# Mutating a minibinder against a bacterial pentapeptide repeat-containing protein

The target is a bacterial pentapeptide repeat-containing protein.

Target sequence: MSKFKEGPLVLMLRDGEVEQFNASTRKTETLDLSNANLRGADLRHVDLHKADLRGAYCHSADLRGVDLSQANLEGASFHRARVSGAYFPANVPGEEIKMSLELGTRIRCRPA

Starting binder: QSLREAIEAFYEYLMRIFEAIMEKIDKIPDPEKREFLREMFEDALEDLERLIDDDDDDDDDEMLLEDLQDIHEAIIAMYKIFMLRQ

A model of the two together, with the target as the first chain:
């Protein structure tokens, strides 16, 4: 994938429009943020439950306390992100998370 | 030199580093280690290219330079951890 996803949802997150984002997505069954550029985004109060974050670029993002337990993180990367208290999906090994935080590697989820 | 010229020069420098690293990886005899390392560095290269191609960032060149510096630090750390360790 050679381009970041564009669209109003990604722009809301990059602009910090958290209440608008949450209101716009409240009834969405699957939230498509695949390949989103979320570099440096403050995501602490964003509802990312069941988000599709495949290939998302979350370098330096603030994810403290965020529930990602139902999100799809395949290929997402988290170099220097803040994740204290975040909940990660059961199919993501802890060593993948640690390596991504330290080196920016892309998450490899376990097969279903 | 303008900030854009510095970014372009740094991008070309990073491309030469990636090429050199890929050549070394191709010589690794263990196919599982070779595939793992190739995928890891190719992913970093794709991140670099996505950042360069992002049309929405044309007024934030300082942030782009920081991203390139972060990629540079990451690939050096990956190289030290996985390719210099004997």
């Amino acid at each position: 994938m050679s381009k970041f996803k564009e669209g109003p949802l990604v722009l809301m997150l990059r602009d910090g429009e958290v209440e608008q984002f949450n209101a716009s997505t409240r009834k969405t069954e699957t939230l498509d943020l695949s390949n989103a550029n979320l570099r440096g985004a403050d995501l602490r109060h964003v509802d990312l439950h069941k988000a599709d974050l495949r290939g998302a670029y979350c370098h330096s993002a603030d994810l403290r306390g965020v529930d990602l337990s139902q999100a799809n993180l395949e290929g997402a990367s988290f170099h220097r992100a803040r994740v204290s208290g975040a909940y990660f999906p059961a199919n993501v090994p802890g060593e993948e998370i640690k390596m991504s935080l330290e080196l920016g590697t892309r998450i490899r989820c376990r097969p279903a | 030199q303008s900030l854009r010229e510095a970014i372009e020069a740094f991008y070309e420098y990073l491309m030469r580093i990636f090429e050199a690293i890929m050549e070394k990886i191709d010589k690794i005899p263990d196919p599982e280690k070779r595939e793992f390392l190739r995928e890891m560095f190719e992913d970093a290269l794709e991140d670099l290219e996505r950042l360069i191609d992002d049309d929405d960032d044309d007024d934030d060149d300082e942030m782009l330079l920081e991203d390139l510096q972060d990629i540079h630090e990451a690939i050096i750390a990956m190289y030290k951890i996985f390719m210099l360790r004997q």

All structures and changes in binding described here are computed predictions, not measurements.

## Trial 1: Phe36Ile + Glu46Lys + Ala74Val

In the parent, initially the starting binder, Phe36 and Glu46 on helix 2 meet the target's Arg108 and Arg106, the latter through a salt bridge. Ala74, on helix 3, grazes the target's His79 and Leu103. Would these mutations mature affinity?

No, predicted affinity erodes sharply. Val74 packs against both neighbours, but Ile36 has no steady partner and Lys46 hardly reaches the target's Arg106, probably because like charges repel.

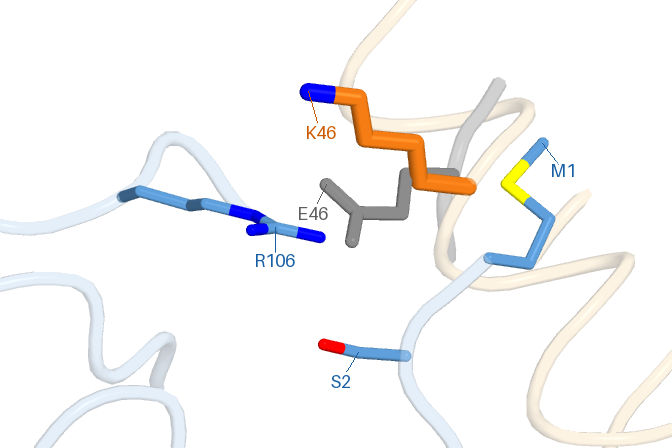
Glu46Lys near the target's Ser2 and Arg106, with the old side chain gray, the new one orange and target residues blue. Only one of the repeated predictions is pictured each time, with dashes for its possible hydrogen bonds; some don't hold up in repeat predictions, and the text doesn't count them.

## Trial 2: Met40Thr + Glu46Trp + Arg50Asn

Along helix 2, Met40 rests on the target's Thr105, Glu46 pairs with its Arg106, and Arg50 contacts its Ser2, Phe4 and Gly55. Does the mutant bind more or less avidly?

Less avidly, the prediction suggests. Trp46 and Asn50 settle against the target's Lys3, Thr40 makes only glancing contact, and both salt bridges from binder positions 43 and 46 disappear. The new packing may not repay those losses.

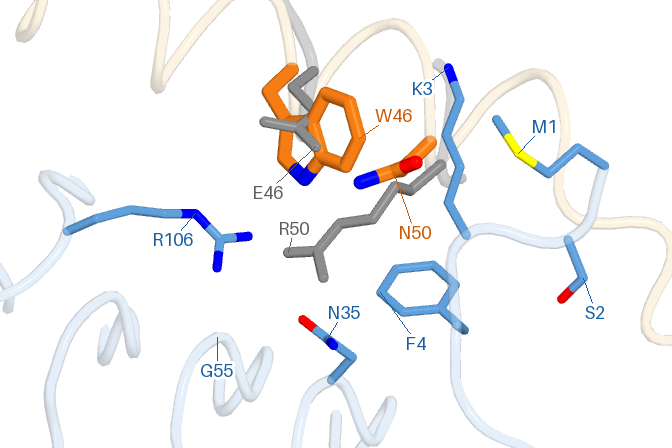
Arg50Asn and Glu46Trp with the target's Lys3, Phe4 and Arg106.

## Trial 3: Met40Glu + Asp43Met + Glu73Phe

Met40 touches the target's Thr105, while Asp43 and Glu73 form salt bridges with its Arg106 and Arg80. Is the binder likely to become stickier?

No, it is predicted to be far less sticky. Glu40 pairs with the target's Arg108, but Met43 and Phe73 offer only packing. The binder's Met78 and Ile81 leave the target's Leu103, so disturbed hydrophobic contact may contribute.

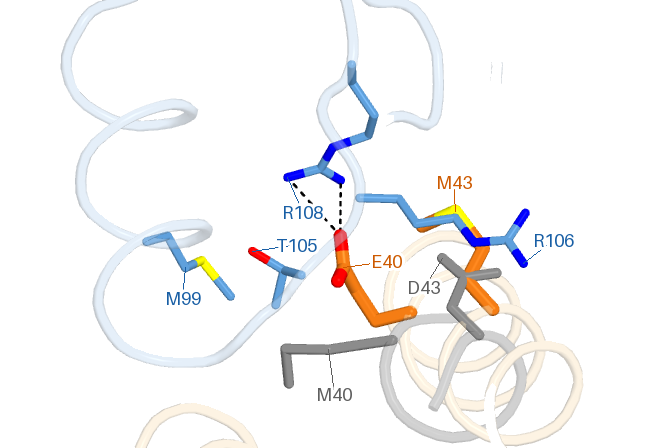
Met40Glu and Asp43Met with the target's Thr105, Arg106 and Arg108.

## Trial 4: Phe36Tyr + Arg50Trp + Asp70His

Phe36 lies against the target's Arg108, Arg50 against its Ser2 and Phe4, and Asp70, on helix 3, pairs with its Arg80. Is this an affinity-maturing change?

No, computed affinity falls steeply. Tyr36 makes little contact, and Trp50 shifts to the target's Lys3 and Tyr57. His70 still touches the target's Arg80 but forms no salt bridge, plausibly a costly loss on this basic surface.

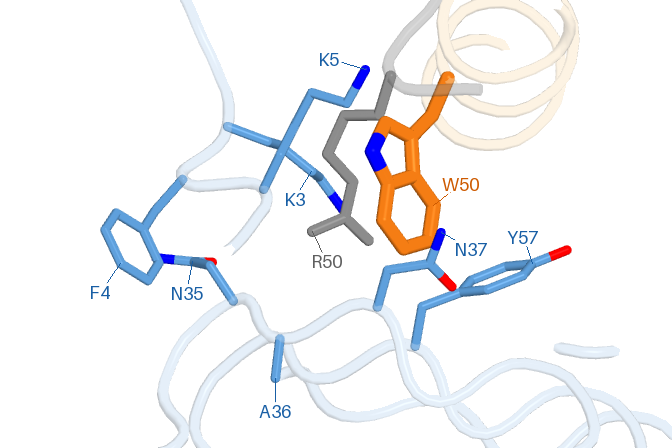
Arg50Trp among the target's Lys3, Phe4 and Tyr57.

## Trial 5: Arg50Thr + Asp54Met + Asp57Gln

Arg50 and the loop residue Asp54 both touch the target's Phe4, and Asp54 hydrogen-bonds to its Asn37. Asp57 has no steady partner. Does avidity rise or fall?

It is expected to fall a long way. Thr50 keeps only the target's Phe4, Met54 loses the hydrogen bond, and Gln57 stays free. The binder's Leu51 also leaves that phenylalanine, suggesting the ring is less well covered.

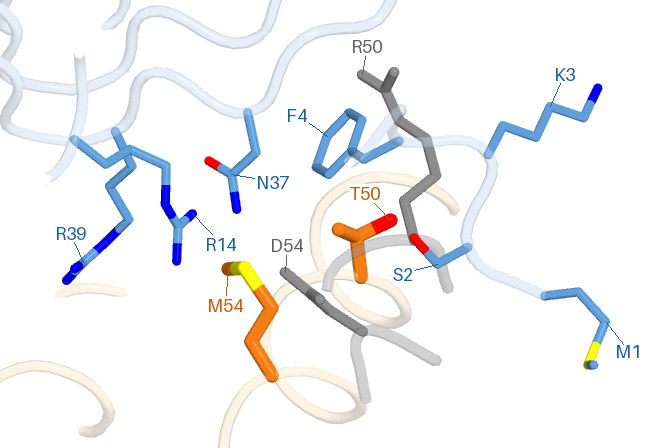
Arg50Thr and Asp54Met near the target's Phe4 and Asn37.

## Trial 6: Arg50His + Asp54Glu + Glu73Asp

Arg50 contacts the target's Ser2, Phe4 and Gly55, Asp54 its Phe4 and Asn37, and Glu73 its Arg80. Will these swaps make a stickier binder?

No, the model makes it much less sticky. Both new acids retain the old interactions, and His50 hydrogen-bonds to the backbone of the target's Ser2 instead of Gly55. The contacts do not explain so large a drop.

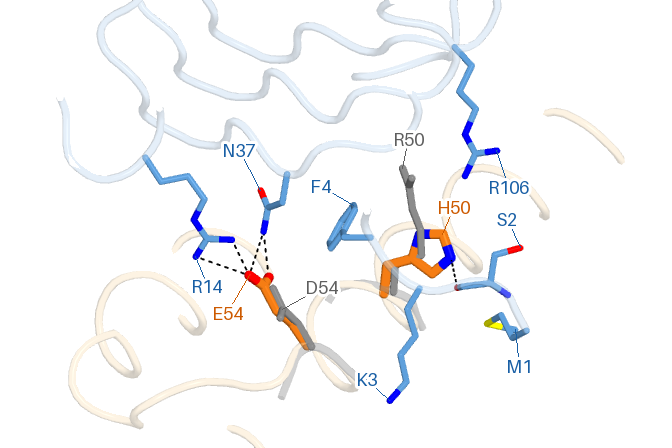
Arg50His and Asp54Glu with the target's Ser2, Phe4 and Asn37.

## Trial 7: Met40Glu + Arg50Ser + Asp57His

Met40 meets the target's Thr105, Arg50 lies along its N-terminal stretch, and Asp57 is free. Would this set count as affinity maturation?

No, it greatly erodes predicted affinity. Ser50 hydrogen-bonds to the target's Ser2 and Lys3, Glu40 stays on its Thr105, and His57 adds little. On helix 3, however, Met63 leaves the target's Arg39 and Asp70 loses its salt bridge to Arg80, which may outweigh the gains.

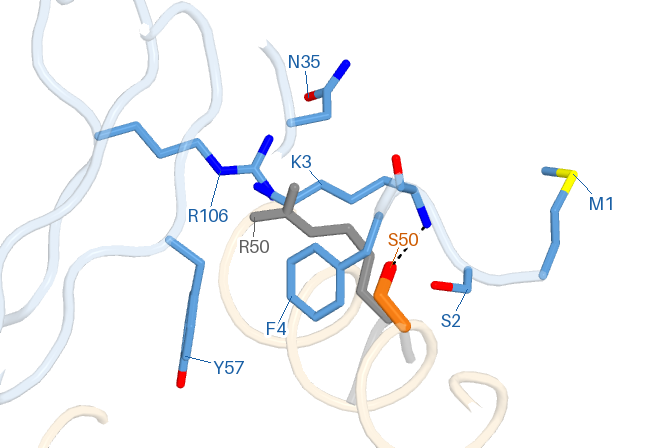
Arg50Ser beside the target's Ser2, Lys3 and Phe4.

## Trial 8: Met40Phe + Glu46Lys + Asp53Arg

Met40 packs against the target's Thr105 and Glu46 pairs with its Arg106, while Asp53, late in helix 2, has no lasting contact. Is binding more or less avid afterwards?

Much less avid, by prediction. Phe40 keeps the target's Thr105 and Arg53 reaches its Met1, but Lys46 again forfeits the salt bridge. Turning two acids into bases probably suits this arginine-rich surface poorly.

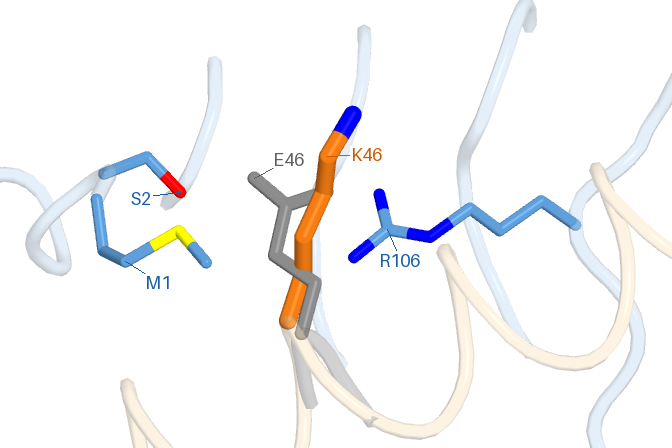
Glu46Lys near the target's Met1, Ser2 and Arg106.

## Trial 9: Asp47Asn + Asp54Pro + Asp70Glu

Asp47, on helix 2, touches the target's Tyr57 and pairs with its Arg106. Asp54 contacts the target's Phe4 and Asn37, and Asp70 its Arg80. Is the result likely to be stickier?

No, likely far less sticky in the model. Asn47 hydrogen-bonds to the target's Ser77, Glu70 switches to its Arg39, and Pro54 loses contact. Both salt bridges from binder positions 43 and 47 go, perhaps with too little packing to replace them.

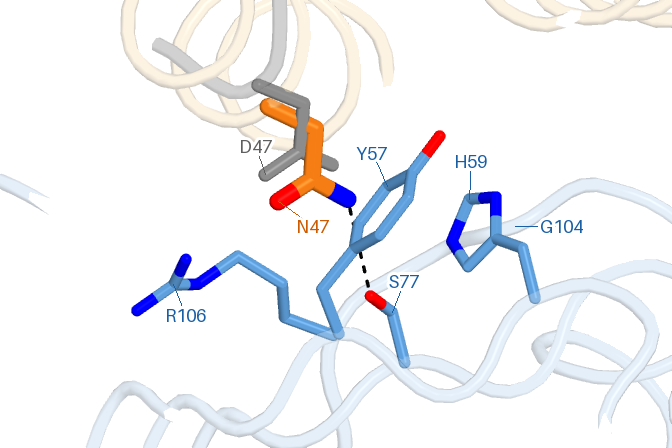
Asp47Asn with the target's Tyr57, Ser77 and Arg106.

## Trial 10: Asp47Tyr + Leu51Tyr + Asp57Glu

Asp47 and Leu51, a helical turn apart, both touch the target's Tyr57, and Leu51 also covers its Phe4. Asp57 is unengaged. Do these mutations mature affinity?

No, predicted affinity collapses. The complex cannot be modelled with confidence, so its contacts are unknown. Two tyrosines may simply be too bulky here.

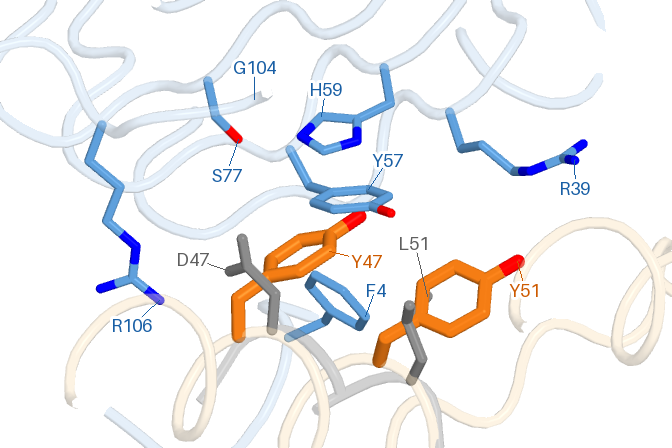
Asp47Tyr and Leu51Tyr laid onto the parent's pose, near the target's Phe4, Tyr57 and Arg106.

## Trial 11: Asp47Ser + Asp57Tyr + Ala74Met

Asp47 engages the target's Tyr57 and Arg106, Asp57 is free, and Ala74 skims the target's His79 and Leu103. Does the binder now hold on more or less avidly?

Far less avidly, the calculation indicates. Met74 reaches the target's His59, His79 and Gly104, but the binder's Ser47 and Tyr57 make only faint contact. Helix 2 loses several interactions with the target's Arg106 and Arg108, possibly because serine fills too little space or methionine too much.

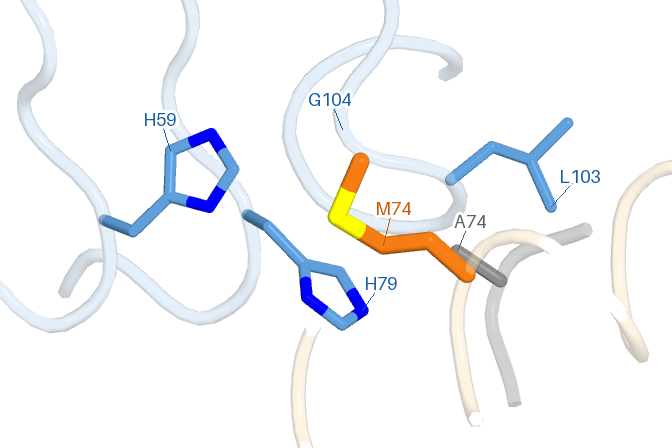
Ala74Met among the target's His59, His79 and Gly104.

## Trial 12: Asp43Gly + Asp47Ile + Met63Asn

Asp43 and Asp47 both form salt bridges with the target's Arg106, and Met63, on helix 3, rests on its Arg39. Are these mutations likely to add stickiness?

Yes, the binder is predicted to be stickier, and it becomes the parent. Gly43 makes little contact, but Ile47 packs against the target's Tyr57 and Arg106. Asn63 stays on the target's Arg39, and the binder's Asp67 gains contacts with the target's Tyr57 and His59.

Isoleucine may fit between the ring and the arginine's hydrocarbon stem well enough to offset the lost salt bridges, though no mutation is tested alone.

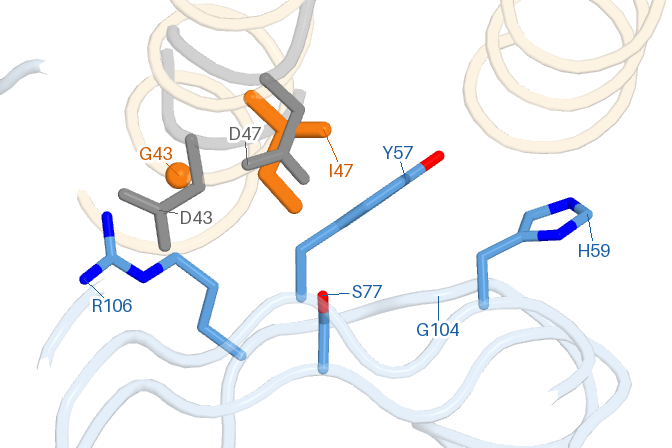
Asp47Ile and Asp43Gly with the target's Tyr57 and Arg106.

## Trial 13: Ala44Asn + Glu49Arg + Arg50Met

On the new parent's helix 2, Ala44 has no steady partner and Glu49 brushes the target's Met1. Arg50 touches the target's Phe4 and hydrogen-bonds to its Ser2, Asn35 and Gly55. Would this change be affinity-maturing?

Yes, computed affinity improves, and all three mutations are carried forward. Asn44 hydrogen-bonds to the backbone of the target's Leu103, Met50 packs against its Ser2, Lys3, Phe4 and Asn35, and Arg49 makes no lasting contact. The new backbone bond could be responsible, as could a flexible, uncharged side chain at position 50.

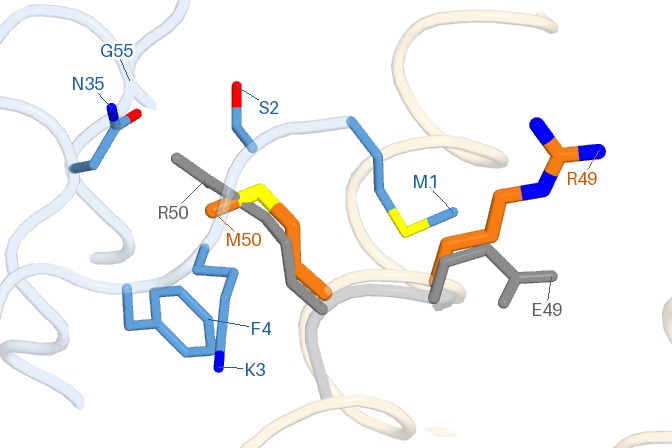
Arg50Met and Glu49Arg near the target's Ser2, Lys3, Phe4 and Asn35.

## Trial 14: Asn44Thr + Glu66Gln + Asp67Trp

Asn44 bonds to the backbone of the target's Leu103. On helix 3, Glu66 pairs with the target's Arg39 and Arg80, and Asp67 engages its Arg39, Tyr57 and His59. Is the mutant more or less avid?

Much less avid, according to the model. Thr44 and Gln66 lose contact, and Trp67 merely packs against the target's Arg39 and His59. Removing so many polar interactions together is the likely cost.

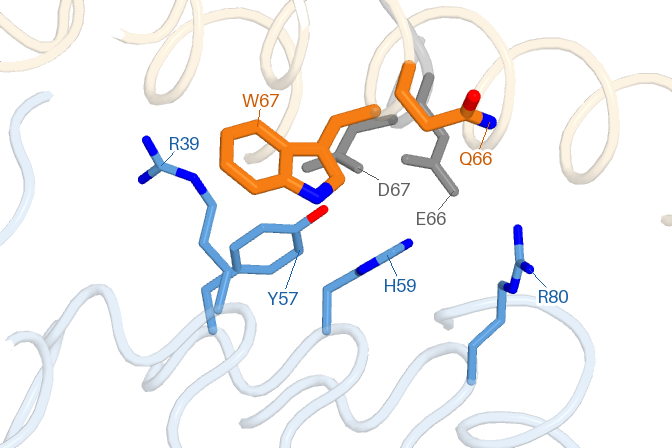
Asp67Trp and Glu66Gln with the target's Arg39, Tyr57, His59 and Arg80.

## Trial 15: Leu51Val + Asp54Tyr + Asp67Glu

Leu51 and Asp54 lie against the target's Phe4, while Asp67 bonds to its Arg39, Tyr57 and His59. Should the binder get stickier?

No, it is expected to be far less sticky. Val51 keeps its partners and Tyr54 adds some, but Glu67 loses the target's His59, and the binder's Asp59 parts from the target's Arg14. Side-chain length may matter here, although the contacts only partly explain the drop.

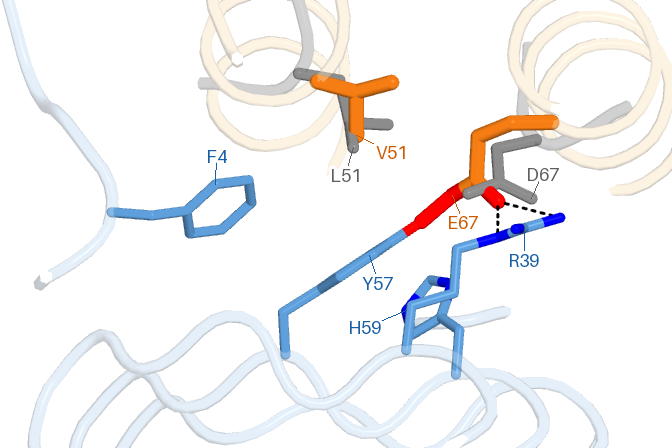
Asp67Glu and Leu51Val with the target's Phe4, Arg39, Tyr57 and His59.

## Trial 16: Phe36Arg + Asp54Ser + Ala77Leu

Phe36 rests on the target's Arg108 and Asp54 on its Phe4, while Ala77, on helix 3, grazes its Leu103. Does affinity mature?

No, predicted affinity stays about flat, and the parent is kept. Ser54 hydrogen-bonds to the backbone of the target's Phe4 and Leu77 packs against its Leu103, while Arg36 makes little contact. Small gains and losses may cancel.

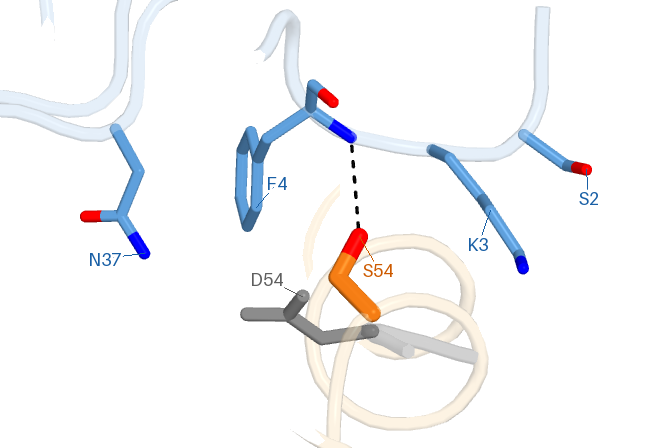
Asp54Ser near the target's Phe4 and Asn37.

## Trial 17: Phe10Val + Phe36Arg + Asp59Ala

Phe10, on helix 1, has no steady target contact. Phe36 meets the target's Arg108, and the loop residue Asp59 pairs with its Arg14. Does the binder bind more or less avidly?

Apparently neither: modelled binding looks unchanged, so the parent stays. Val10 and Ala59 are unengaged, and Arg36 only skims the target's Arg108. Both the phenylalanine contact and the loop salt bridge seem dispensable.

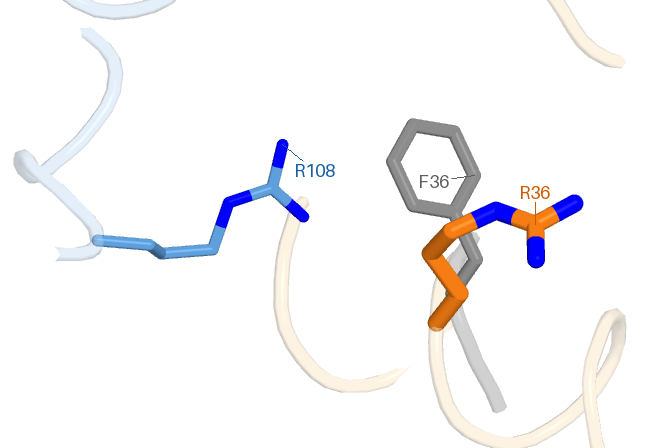
Phe36Arg beside the target's Arg108.

## Trial 18: Asp59Ser + Met78Ile + Phe82Leu

Asp59 pairs with the target's Arg14. Late in helix 3, Met78 covers the target's Leu103 and Thr105, and Phe82 brushes its Met99. Is this version likely to be stickier?

No, it is predicted to be less sticky. Ile78 keeps only the target's Leu103, and Ser59 and Leu82 have no steady partners. Since losing Asp59 is tolerated in trial 17, reduced hydrophobic reach is the likelier cause.

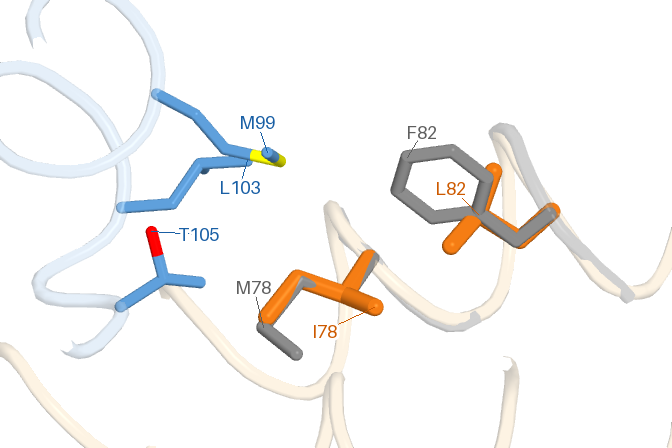
Met78Ile and Phe82Leu near the target's Met99, Leu103 and Thr105.

## Trial 19: Gly43Met + Asp54Ala + Glu66Trp

Gly43 sits just within reach of the target's Arg106, Asp54 touches its Phe4, and Glu66 bridges its Arg39 and Arg80. Would these mutations mature affinity?

No, predicted affinity erodes severely, and no reliable bound arrangement emerges. Crowding at position 43 or losing Glu66's salt bridges could be responsible, but there are no contacts to judge by.

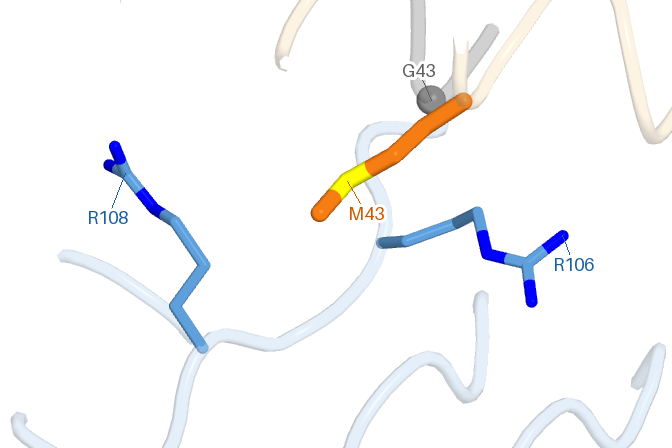
Gly43Met near the target's Arg106 and Arg108.

## What does this target want from a binder?

The best design comes from trial 13 and carries Asp43Gly + Ala44Asn + Asp47Ile + Glu49Arg + Arg50Met + Met63Asn. Its interface is modelled with confidence, and it is predicted to bind better than the starting binder.

Final binder: QSLREAIEAFYEYLMRIFEAIMEKIDKIPDPEKREFLREMFEGNLEILRMLIDDDDDDDDDENLLEDLQDIHEAIIAMYKIFMLRQ

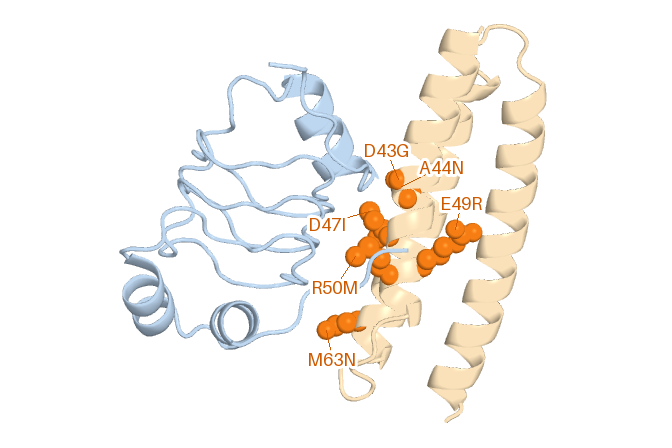
The whole final complex, with the target pale blue, the binder pale orange and side chains that differ from the start as orange spheres.

On helix 2, the predictions favor medium-sized hydrophobic side chains: Ile47 against the target's Tyr57 and Arg106, and Met50 and Leu51 around its Phe4. They also favor Gly43 together with Asn44, which reaches the backbone of the target's Leu103.

On helix 3, they favor acids at positions 66, 67 and 70, facing the target's Arg39, His59 and Arg80. Further along, a small Ala74 and a long Met78 cover the target's Leu103. Binder positions 36 and 59 appear more forgiving.

Designs fare worse with lysine at binder position 46, methionine at 43, bulky aromatics at 47, 50, 51, 66 or 67, or any tested replacement of Met40. Because mutations always come in groups, these preferences are inferences about single positions, and added contacts alone often fail to improve predicted binding.